The starting design was a 114-residue nanobody that sat across a loop and a neighbouring helix of its target, a cation transporter from Gammaproteobacteria, using all three CDRs and part of its framework.

Target sequence: MNEINLEQVRAAMFTDPGVKAVDDLRLVPAKEHGRAIAATITVAAPSVDLDLVHAVTARVLADQFGIDQVMLCFNDPGPVPPPPTAAPLKKL

Starting nanobody: QVQLVESGGGLVQAGGSLRLSCAASGSISDILVMGWYRQAPGKQRELVAAIYSNGRTAYADSVKGRFTLSRDNAKNTVYLQMNSLKPEDTAVYYCNVVAFSVYWGQGTQVTVSS

In silico complex, binder last:
């Protein structure tokens, strides 16, 4: 069984179009099975559905690396304040 | 098994247009996202455009305003309309579907000449 290459894992996470940046990527202890990773994700836009980003990322990493558990923190901008000078991204 | 069928690539003059198609066939359940990526020689593969299952789209900044992604839900097909093409758009374009598994097409060459 080969060791997981975190550089390759990071590269694969960009298959998710909602992912703009990946930081603090690391292996973590899995609960009862397999392999787990943790990372911090900067999303591509405030309107990105975080559950879909998590689901797509988990599916890609399971498919390509056999990773069983994916623990993500998001750089969430918090409540979306009115911008002082620019229109916000519209929710579609 | 799932097959991705890509079409529409080719050679075009700068300023021209092409339309790429990607049809997913076979049994696909739980599609999360579909879209297009490209890879030019000596560069890493990059997102061009994609659509999530909830209908939201993402575009690379370099193609915004020039490329339009559309989807025919009845046919499980996505289209990429590419207008105002530039030599910098020259690359192999790959269809991608993330569902129960991750599927990639074989790629279609797009070449934009001056």
């Amino acid at each position: 069984m080969n060791e997981i290459n975190l550089e390759q894992v990071r590269a694969a996470m960009f298959t998710d179009p909602g992912v703009k940046a990946v930081d603090d990527l690391r292996l973590v202890p899995a609960k009862e099975h397999g392999r787990a990773i943790a990372a911090t994700i900067t999303v591509a836009a405030p309107s990105v559905d975080l559950d879909l980003v998590h689901a797509v990322t988990a599916r890609v990493l399971a498919d390509q690396f056999g990773i069983d558990q994916v623990m993500l923190c998001f750089n969430d901008p918090g409540p979306v304040p009115p911008p002082p000078t620019a229109a916000p991204l519209k929710k579609l | 098994q799932v097959q991705l069928v890509e079409s529409g690539g080719g050679l075009v003059q700068a300023g021209g247009s092409l339309r790429l198609s990607c049809a997913a066939s076979g049994s696909i359940s739980d599609i999360l996202v579909m879209g297009w990526y490209r890879q030019a020689p000596g560069k890493q593969r990059e997102l061009v455009a994609a659509i999530y299952s909830n209908g939201r789209t993402a575009y690379a900044d370099s193609v915004k305003g020039r490329f339009t992604l559309s989807r025919d839900n009845a046919k499980n097909t996505v289209y990429l309309q590419m207008n105002s093409l530039k030599p910098e758009d020259t690359a192999v374009y790959y269809c991608n579907v993330v569902a129960f598994s991750v599927y990639w097409g074989q790629g279609t060459q797009v070449t934009v000449s001056s």

All structures and outcomes described here came from computation, and none was measured experimentally. Numbering is sequential along each chain and follows no antibody scheme.

The binder's Val33, Leu47, Ala50, Tyr52 and Ala58 surrounded target Pro17, while framework Tyr37 and Trp104 lay against target Thr15. CDR1, CDR2 and CDR3 together covered the target's helical face from Leu52 to Asp63. Each step was made on the best design so far, the baseline, and compared with it.

The first step combined p.Leu32Lys, p.Val33Thr and p.Tyr52Phe. Leu32 had rested on target Ala55 and Val56, and Val33 on target Pro17 and Val56. Tyr52 had hydrogen-bonded to the target's Asp16 and Gly18 backbone while contacting its Pro17, Leu52 and Val56. The variant came out far behind in the prediction, with no reliable placement on the target. Adding polarity to nonpolar contacts and removing the tyrosine hydroxyl could both have contributed.

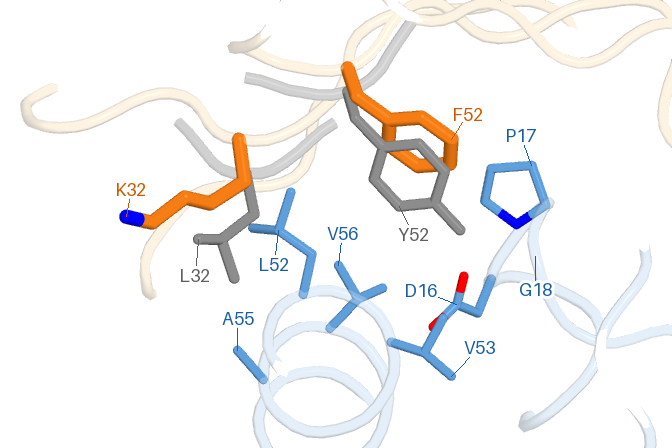
Substitutions p.Tyr52Phe and p.Leu32Lys are overlaid on the earlier pose near target Asp16, Pro17 and Val56, with old side chains gray, new ones orange and target residues blue. Only one of the repeated predictions is pictured each time, with dashes for its possible hydrogen bonds; the description keeps to bonds found in a majority of the models.

Next came p.Tyr52Arg, p.Arg56Asp and p.Ala99Asn. Tyr52 had linked the target's loop and helix, Arg56 had grazed target Ser47, and the Ala99 backbone had hydrogen-bonded to target Arg59. The prediction put this design far behind. It yielded no dependable pose, so losing the tyrosine was only a plausible cause.

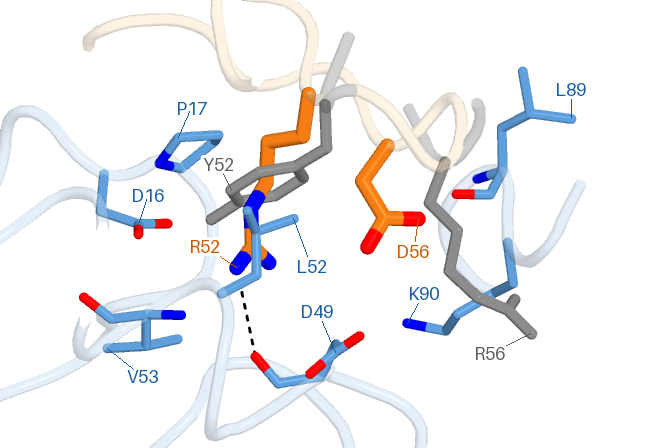
Substitutions p.Tyr52Arg and p.Arg56Asp are shown with target Asp16, Pro17, Asp49 and Leu52.

The third step, p.Ala58Phe, replaced a small CDR2 side chain that had touched only target Pro17. It came out ahead in the prediction and became the baseline. Phe58 kept the proline contact and also reached target Ala44, Ala45 and Val48. The ring probably filled nonpolar space between two target loops that a methyl group could not span.

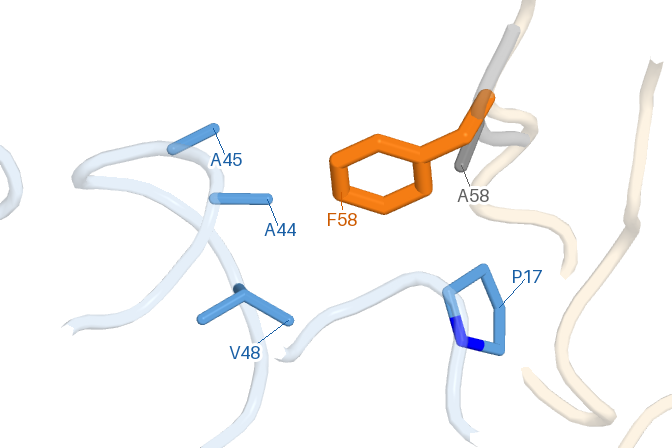
Substitution p.Ala58Phe is shown among target Pro17, Ala44, Ala45 and Val48.

The fourth step brought p.Leu32Phe, p.Tyr52Asp, p.Arg56Leu and p.Val102Ile. Leu32 and Tyr52 had held their original partners, Arg56 had skimmed target Ala45 and Ser47, and Val102 had lain against target Val60 and Asp63. This combination fell far behind in the prediction, and its position was uncertain. An aspartate in place of the tyrosine may have been repelled by target Asp16, though the other substitutions could also have mattered.

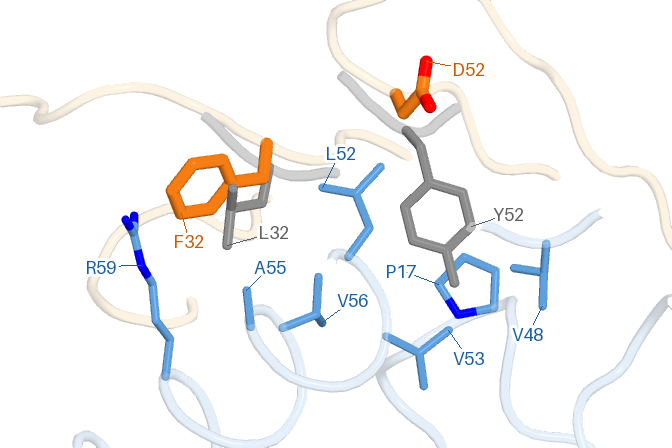
Substitutions p.Tyr52Asp and p.Leu32Phe are overlaid on the earlier pose beside target Pro17, Leu52, Ala55 and Val56.

In the fifth step, p.Val33Ile, p.Ala50Asp, p.Asn54Ser and p.Arg56Ser were made together. Val33 and Ala50 had flanked target Pro17, Asn54 had leaned on target Leu52, and Arg56 had made only glancing contact. The result was far behind in the prediction, without a trustworthy complex. One likely cost was burying a carboxylate against the proline, which cannot donate a hydrogen bond in return.

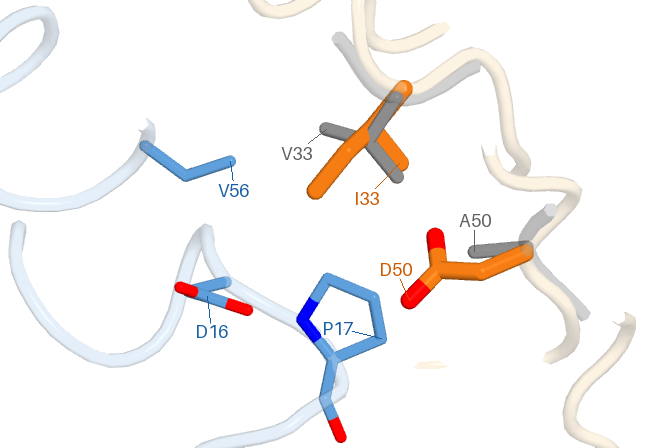
Substitutions p.Val33Ile and p.Ala50Asp are overlaid on the earlier pose near target Asp16, Pro17 and Val56.

The sixth step joined p.Tyr52Arg to p.Val98Arg, p.Phe100Trp and p.Ser101Ala. Tyr52 had bonded to the target's Asp16 loop, Val98 had nestled against target Val56, Arg59 and Val60, and Phe100 and Ser101 had brushed target Arg59 and Asp63, respectively. In the prediction it landed far behind. No clear pose emerged, but besides the loss of the tyrosine, a new positive charge beside target Arg59 may have been unfavorable.

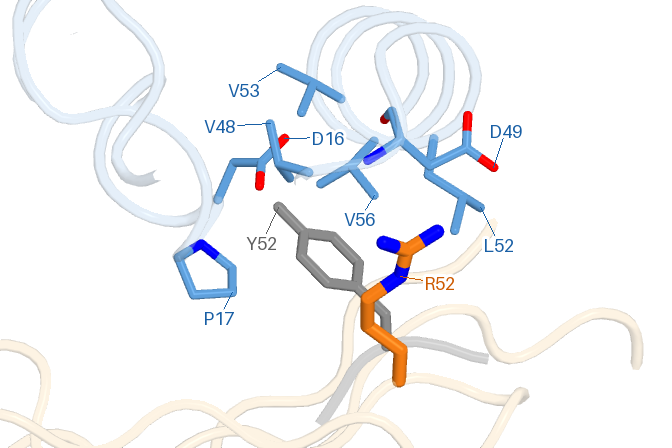
Substitution p.Tyr52Arg is overlaid on the earlier pose with target Asp16, Pro17, Leu52 and Val56.

Step seven comprised p.Val33Thr, p.Asn54Tyr, p.Ser101Asp and p.Val102Phe. Val33 had met target Pro17 and Val56, Asn54 target Leu52, and Val102 target Val60 and Asp63, with Ser101 just reaching that aspartate. The variant finished far behind in the prediction and could not be placed with confidence. Crowding by Phe102 or repulsion between binder Asp101 and target Asp63 were possible reasons.

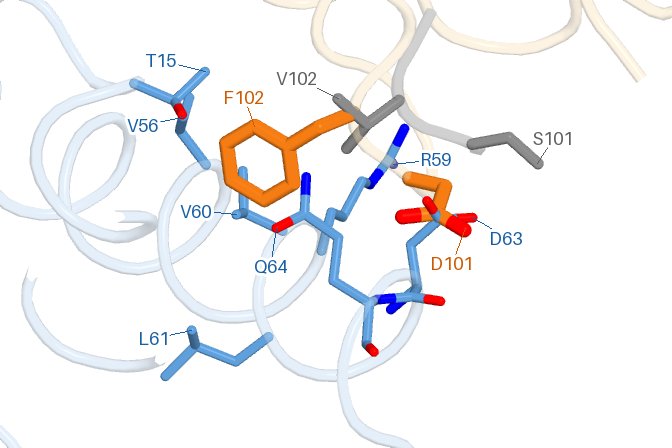
Substitutions p.Val102Phe and p.Ser101Asp are overlaid on the earlier pose beside target Arg59, Val60 and Asp63.

Step eight was p.Asn54Ser alone, at a residue that had rested on target Leu52. It came out about level in the prediction and was not kept. The shorter serine scarcely reached the leucine, and nearby contacts shifted both ways: Phe58, for example, gained target Gly18 and lost target Ala45. The asparagine's packing seemed to contribute little.

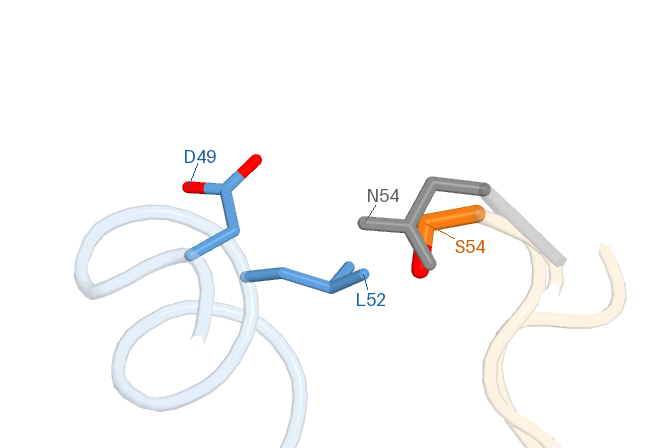
Substitution p.Asn54Ser is shown with target Asp49 and Leu52.

Step nine, p.Asn54Arg, put a long, charged side chain at the same contact with target Leu52. The prediction had it roughly even with the baseline, which stayed unchanged. Arg54 kept the leucine contact and formed salt bridges with target Asp49 and Asp51. Those contacts did not explain the tie, although the costs of desolvating and ordering an arginine may have cancelled their benefit.

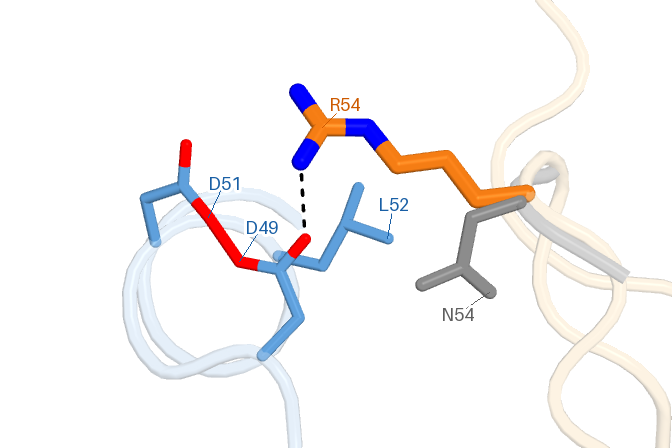
Substitution p.Asn54Arg is shown with target Asp49, Asp51 and Leu52.

The tenth step, p.Leu32Asp, changed the CDR1 leucine that had covered target Ala55 and Val56. This substitution alone left the design far behind in the prediction, with no convincing pose. The nonpolar helix surface probably offered a carboxylate nothing to compensate for the water it would have shed.

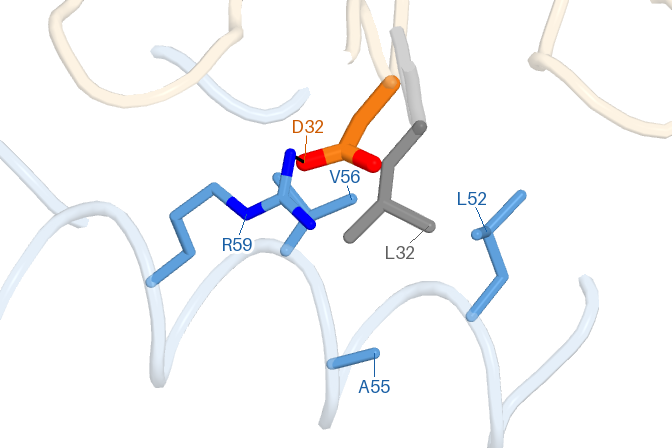
Substitution p.Leu32Asp is shown near target Leu52, Ala55, Val56 and Arg59.

Step eleven introduced p.Val33Leu, p.Thr57Ile and p.Phe100Asp. Val33 had sat between target Pro17 and Val56, Thr57 had lacked any consistent target contact, and Phe100 had grazed target Arg59. The design came out ahead in the prediction, and all three substitutions were carried forward. Each new residue behaved much like its predecessor, while Tyr52, Phe58 and Trp104 lost packing against target Gly18, Ala44 and Thr15, respectively. The contacts therefore did not explain the gain. A snugger fit by Leu33 or attraction between Asp100 and target Arg59 was conceivable, but neither was isolated.

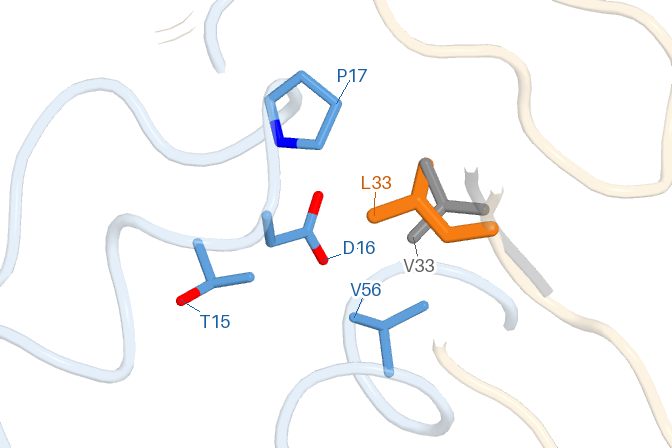
Substitution p.Val33Leu is shown with target Thr15, Asp16, Pro17 and Val56.

The twelfth step made p.Leu32Ile, p.Tyr52Ile, p.Asn54Arg and p.Arg56Asn. Leu32 and Asn54 had lain on the target helix, Tyr52 had bonded to target Asp16 and Gly18, and Arg56 had by then formed a hydrogen bond to target Ser47. The prediction placed the variant far behind and left its pose unresolved. Since Arg54 had been tolerated earlier, suspicion fell on the others, particularly Ile52, which lacked both ring and hydroxyl.

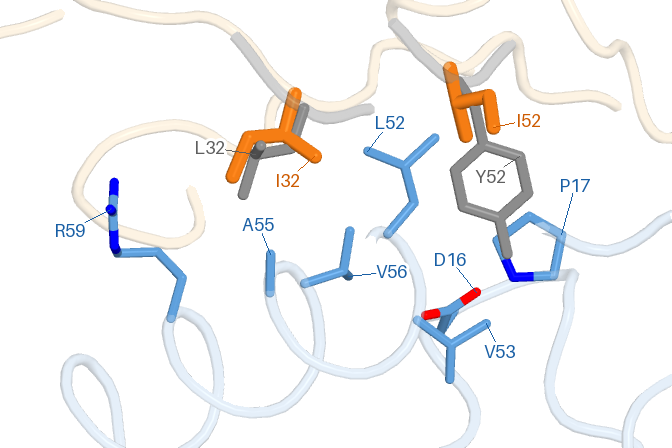
Substitutions p.Tyr52Ile and p.Leu32Ile are overlaid on the earlier pose near target Asp16, Pro17, Ala55 and Val56.

Step thirteen combined p.Leu32Ile, p.Leu33Ser, p.Ala99Gln and p.Asp100Glu. Both leucines had touched target Val56, while target Arg59 had bonded to the Ala99 backbone and lightly contacted Asp100. This set ended far behind in the prediction, with no credible binding arrangement. Serine at binder position 33 may have left a polar gap between target Pro17 and Val56.

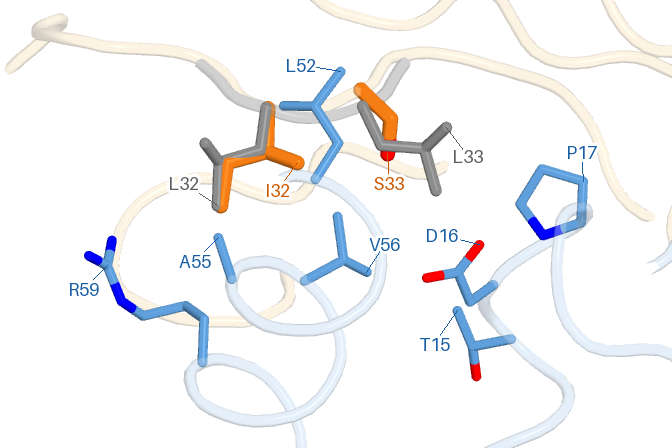
Substitutions p.Leu32Ile and p.Leu33Ser are overlaid on the earlier pose beside target Pro17, Ala55 and Val56.

Then came p.Arg56Leu, p.Phe58Tyr and p.Val102Asp. Arg56 had bonded to target Ser47, Phe58 had lain on target Pro17 and Val48, and Val102 had met target Arg59, Val60 and Asp63. The variant trailed far behind in the prediction. Without a reliable pose, the cause stayed open: leucine could not preserve a side-chain hydrogen bond, tyrosine added a hydroxyl at a nonpolar site, and aspartate brought like charge toward target Asp63.

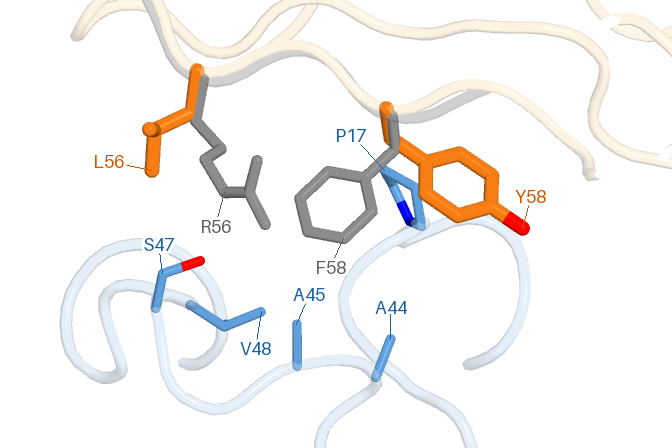
Substitutions p.Phe58Tyr and p.Arg56Leu are overlaid on the earlier pose near target Pro17, Ser47 and Val48.

Step fifteen, p.Arg56Lys, exchanged the arginine bonded to target Ser47 for another basic residue. The two designs came out about even in the prediction, so arginine stayed. Lysine made a hydrogen bond to the same serine, suggesting that the contact did not require a guanidinium group.

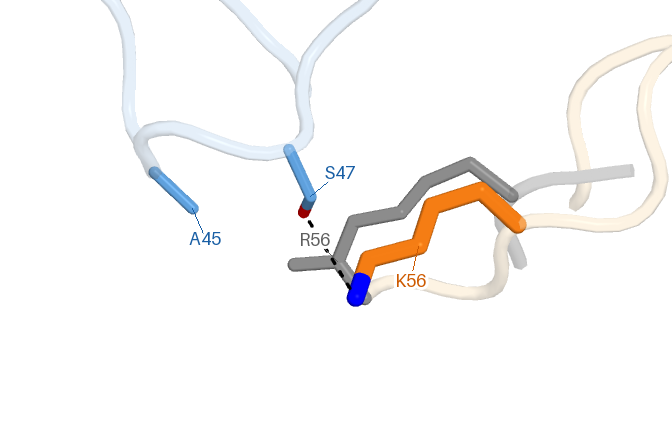
Substitution p.Arg56Lys is shown with target Ala45 and Ser47.

Step sixteen applied p.Leu32Gln, p.Tyr52Asp, p.Arg56Asp and p.Ala99Asp. Leu32 had covered target Ala55 and Val56, and the other three had made hydrogen bonds to target Asp16, Gly18, Ser47 and Arg59. The design dropped far behind in the prediction and had no well-defined pose. It probably suffered from lost nonpolar packing and from added negative charge facing a surface that already carried several aspartates.

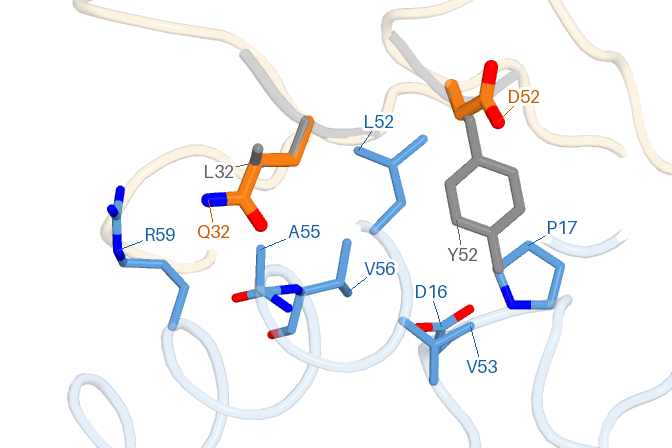
Substitutions p.Tyr52Asp and p.Leu32Gln are overlaid on the earlier pose with target Asp16, Pro17, Ala55 and Val56.

Step seventeen brought together p.Asn54Ser, p.Arg56Gln, p.Asn96Leu and p.Ala99Leu. Asn54 had rested on target Leu52, Arg56 had bonded to target Ser47, Asn96 had skimmed target Thr15, and the Ala99 backbone had bonded to target Arg59. The variant came out ahead in the prediction, and all four were kept. Gln56 retained the serine bond and added packing against target Val48, Leu99 preserved the backbone bond, and Ser54 and Leu96 made only marginal contact. Tyr52 gained packing on target Gly18, Val48 and Val56 while losing it on target Asp16, and Val98 lost target Val60. Better seating of CDR2 may have helped, but no single substitution could be credited.

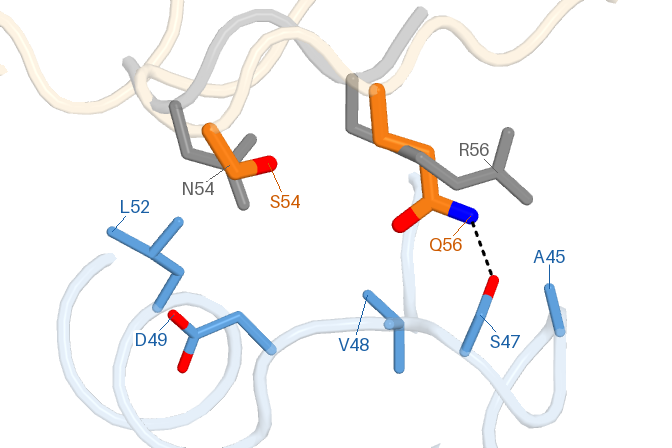
Substitutions p.Arg56Gln and p.Asn54Ser are shown with target Ser47, Val48, Asp49 and Leu52.

That design was the best overall. It came out far ahead of the start in the prediction, with a confidently modelled interface, and carried p.Val33Leu, p.Asn54Ser, p.Arg56Gln, p.Thr57Ile, p.Ala58Phe, p.Asn96Leu, p.Ala99Leu and p.Phe100Asp.

Final nanobody: QVQLVESGGGLVQAGGSLRLSCAASGSISDILLMGWYRQAPGKQRELVAAIYSSGQIFYADSVKGRFTLSRDNAKNTVYLQMNSLKPEDTAVYYCLVVLDSVYWGQGTQVTVSS

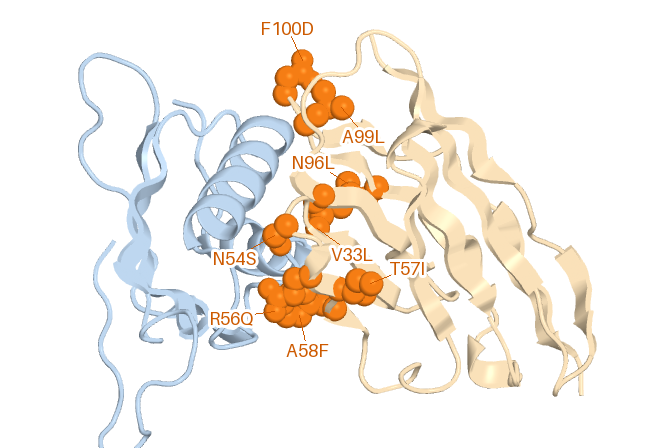
The whole final complex is shown with the target pale blue, the binder pale orange and the side chains that differ from the start as orange spheres.

The predictions favored a binder that enclosed target Pro17 and covered the helix around target Val56 with nonpolar side chains. On the binder, that meant leucine at 32, valine or leucine at 33, alanine at 50 and phenylalanine at 58, the only substitution that gave a gain on its own. They also favored keeping Tyr52, which combined ring packing with hydrogen bonds to target Asp16 and Gly18. Every design that replaced it fell far behind, although it was never changed alone. The best design further retained Val98 and Val102 against the helix, the backbone bond from position 99 to target Arg59, and the framework contacts of Tyr37, Leu47 and Trp104, which were never varied.

Binder position 54 accepted asparagine, serine or arginine, and position 56 accommodated arginine, lysine or glutamine, each able to bond to target Ser47. Extra salt bridges from position 54 brought no predicted advantage. The clearest thing to avoid was aspartate at binder position 32. With less certainty, because the evidence came from combined substitutions, the predictions also disfavored other replacements for Leu32, polar residues at 33, charges at 50 or 98, and larger or acidic side chains at 102.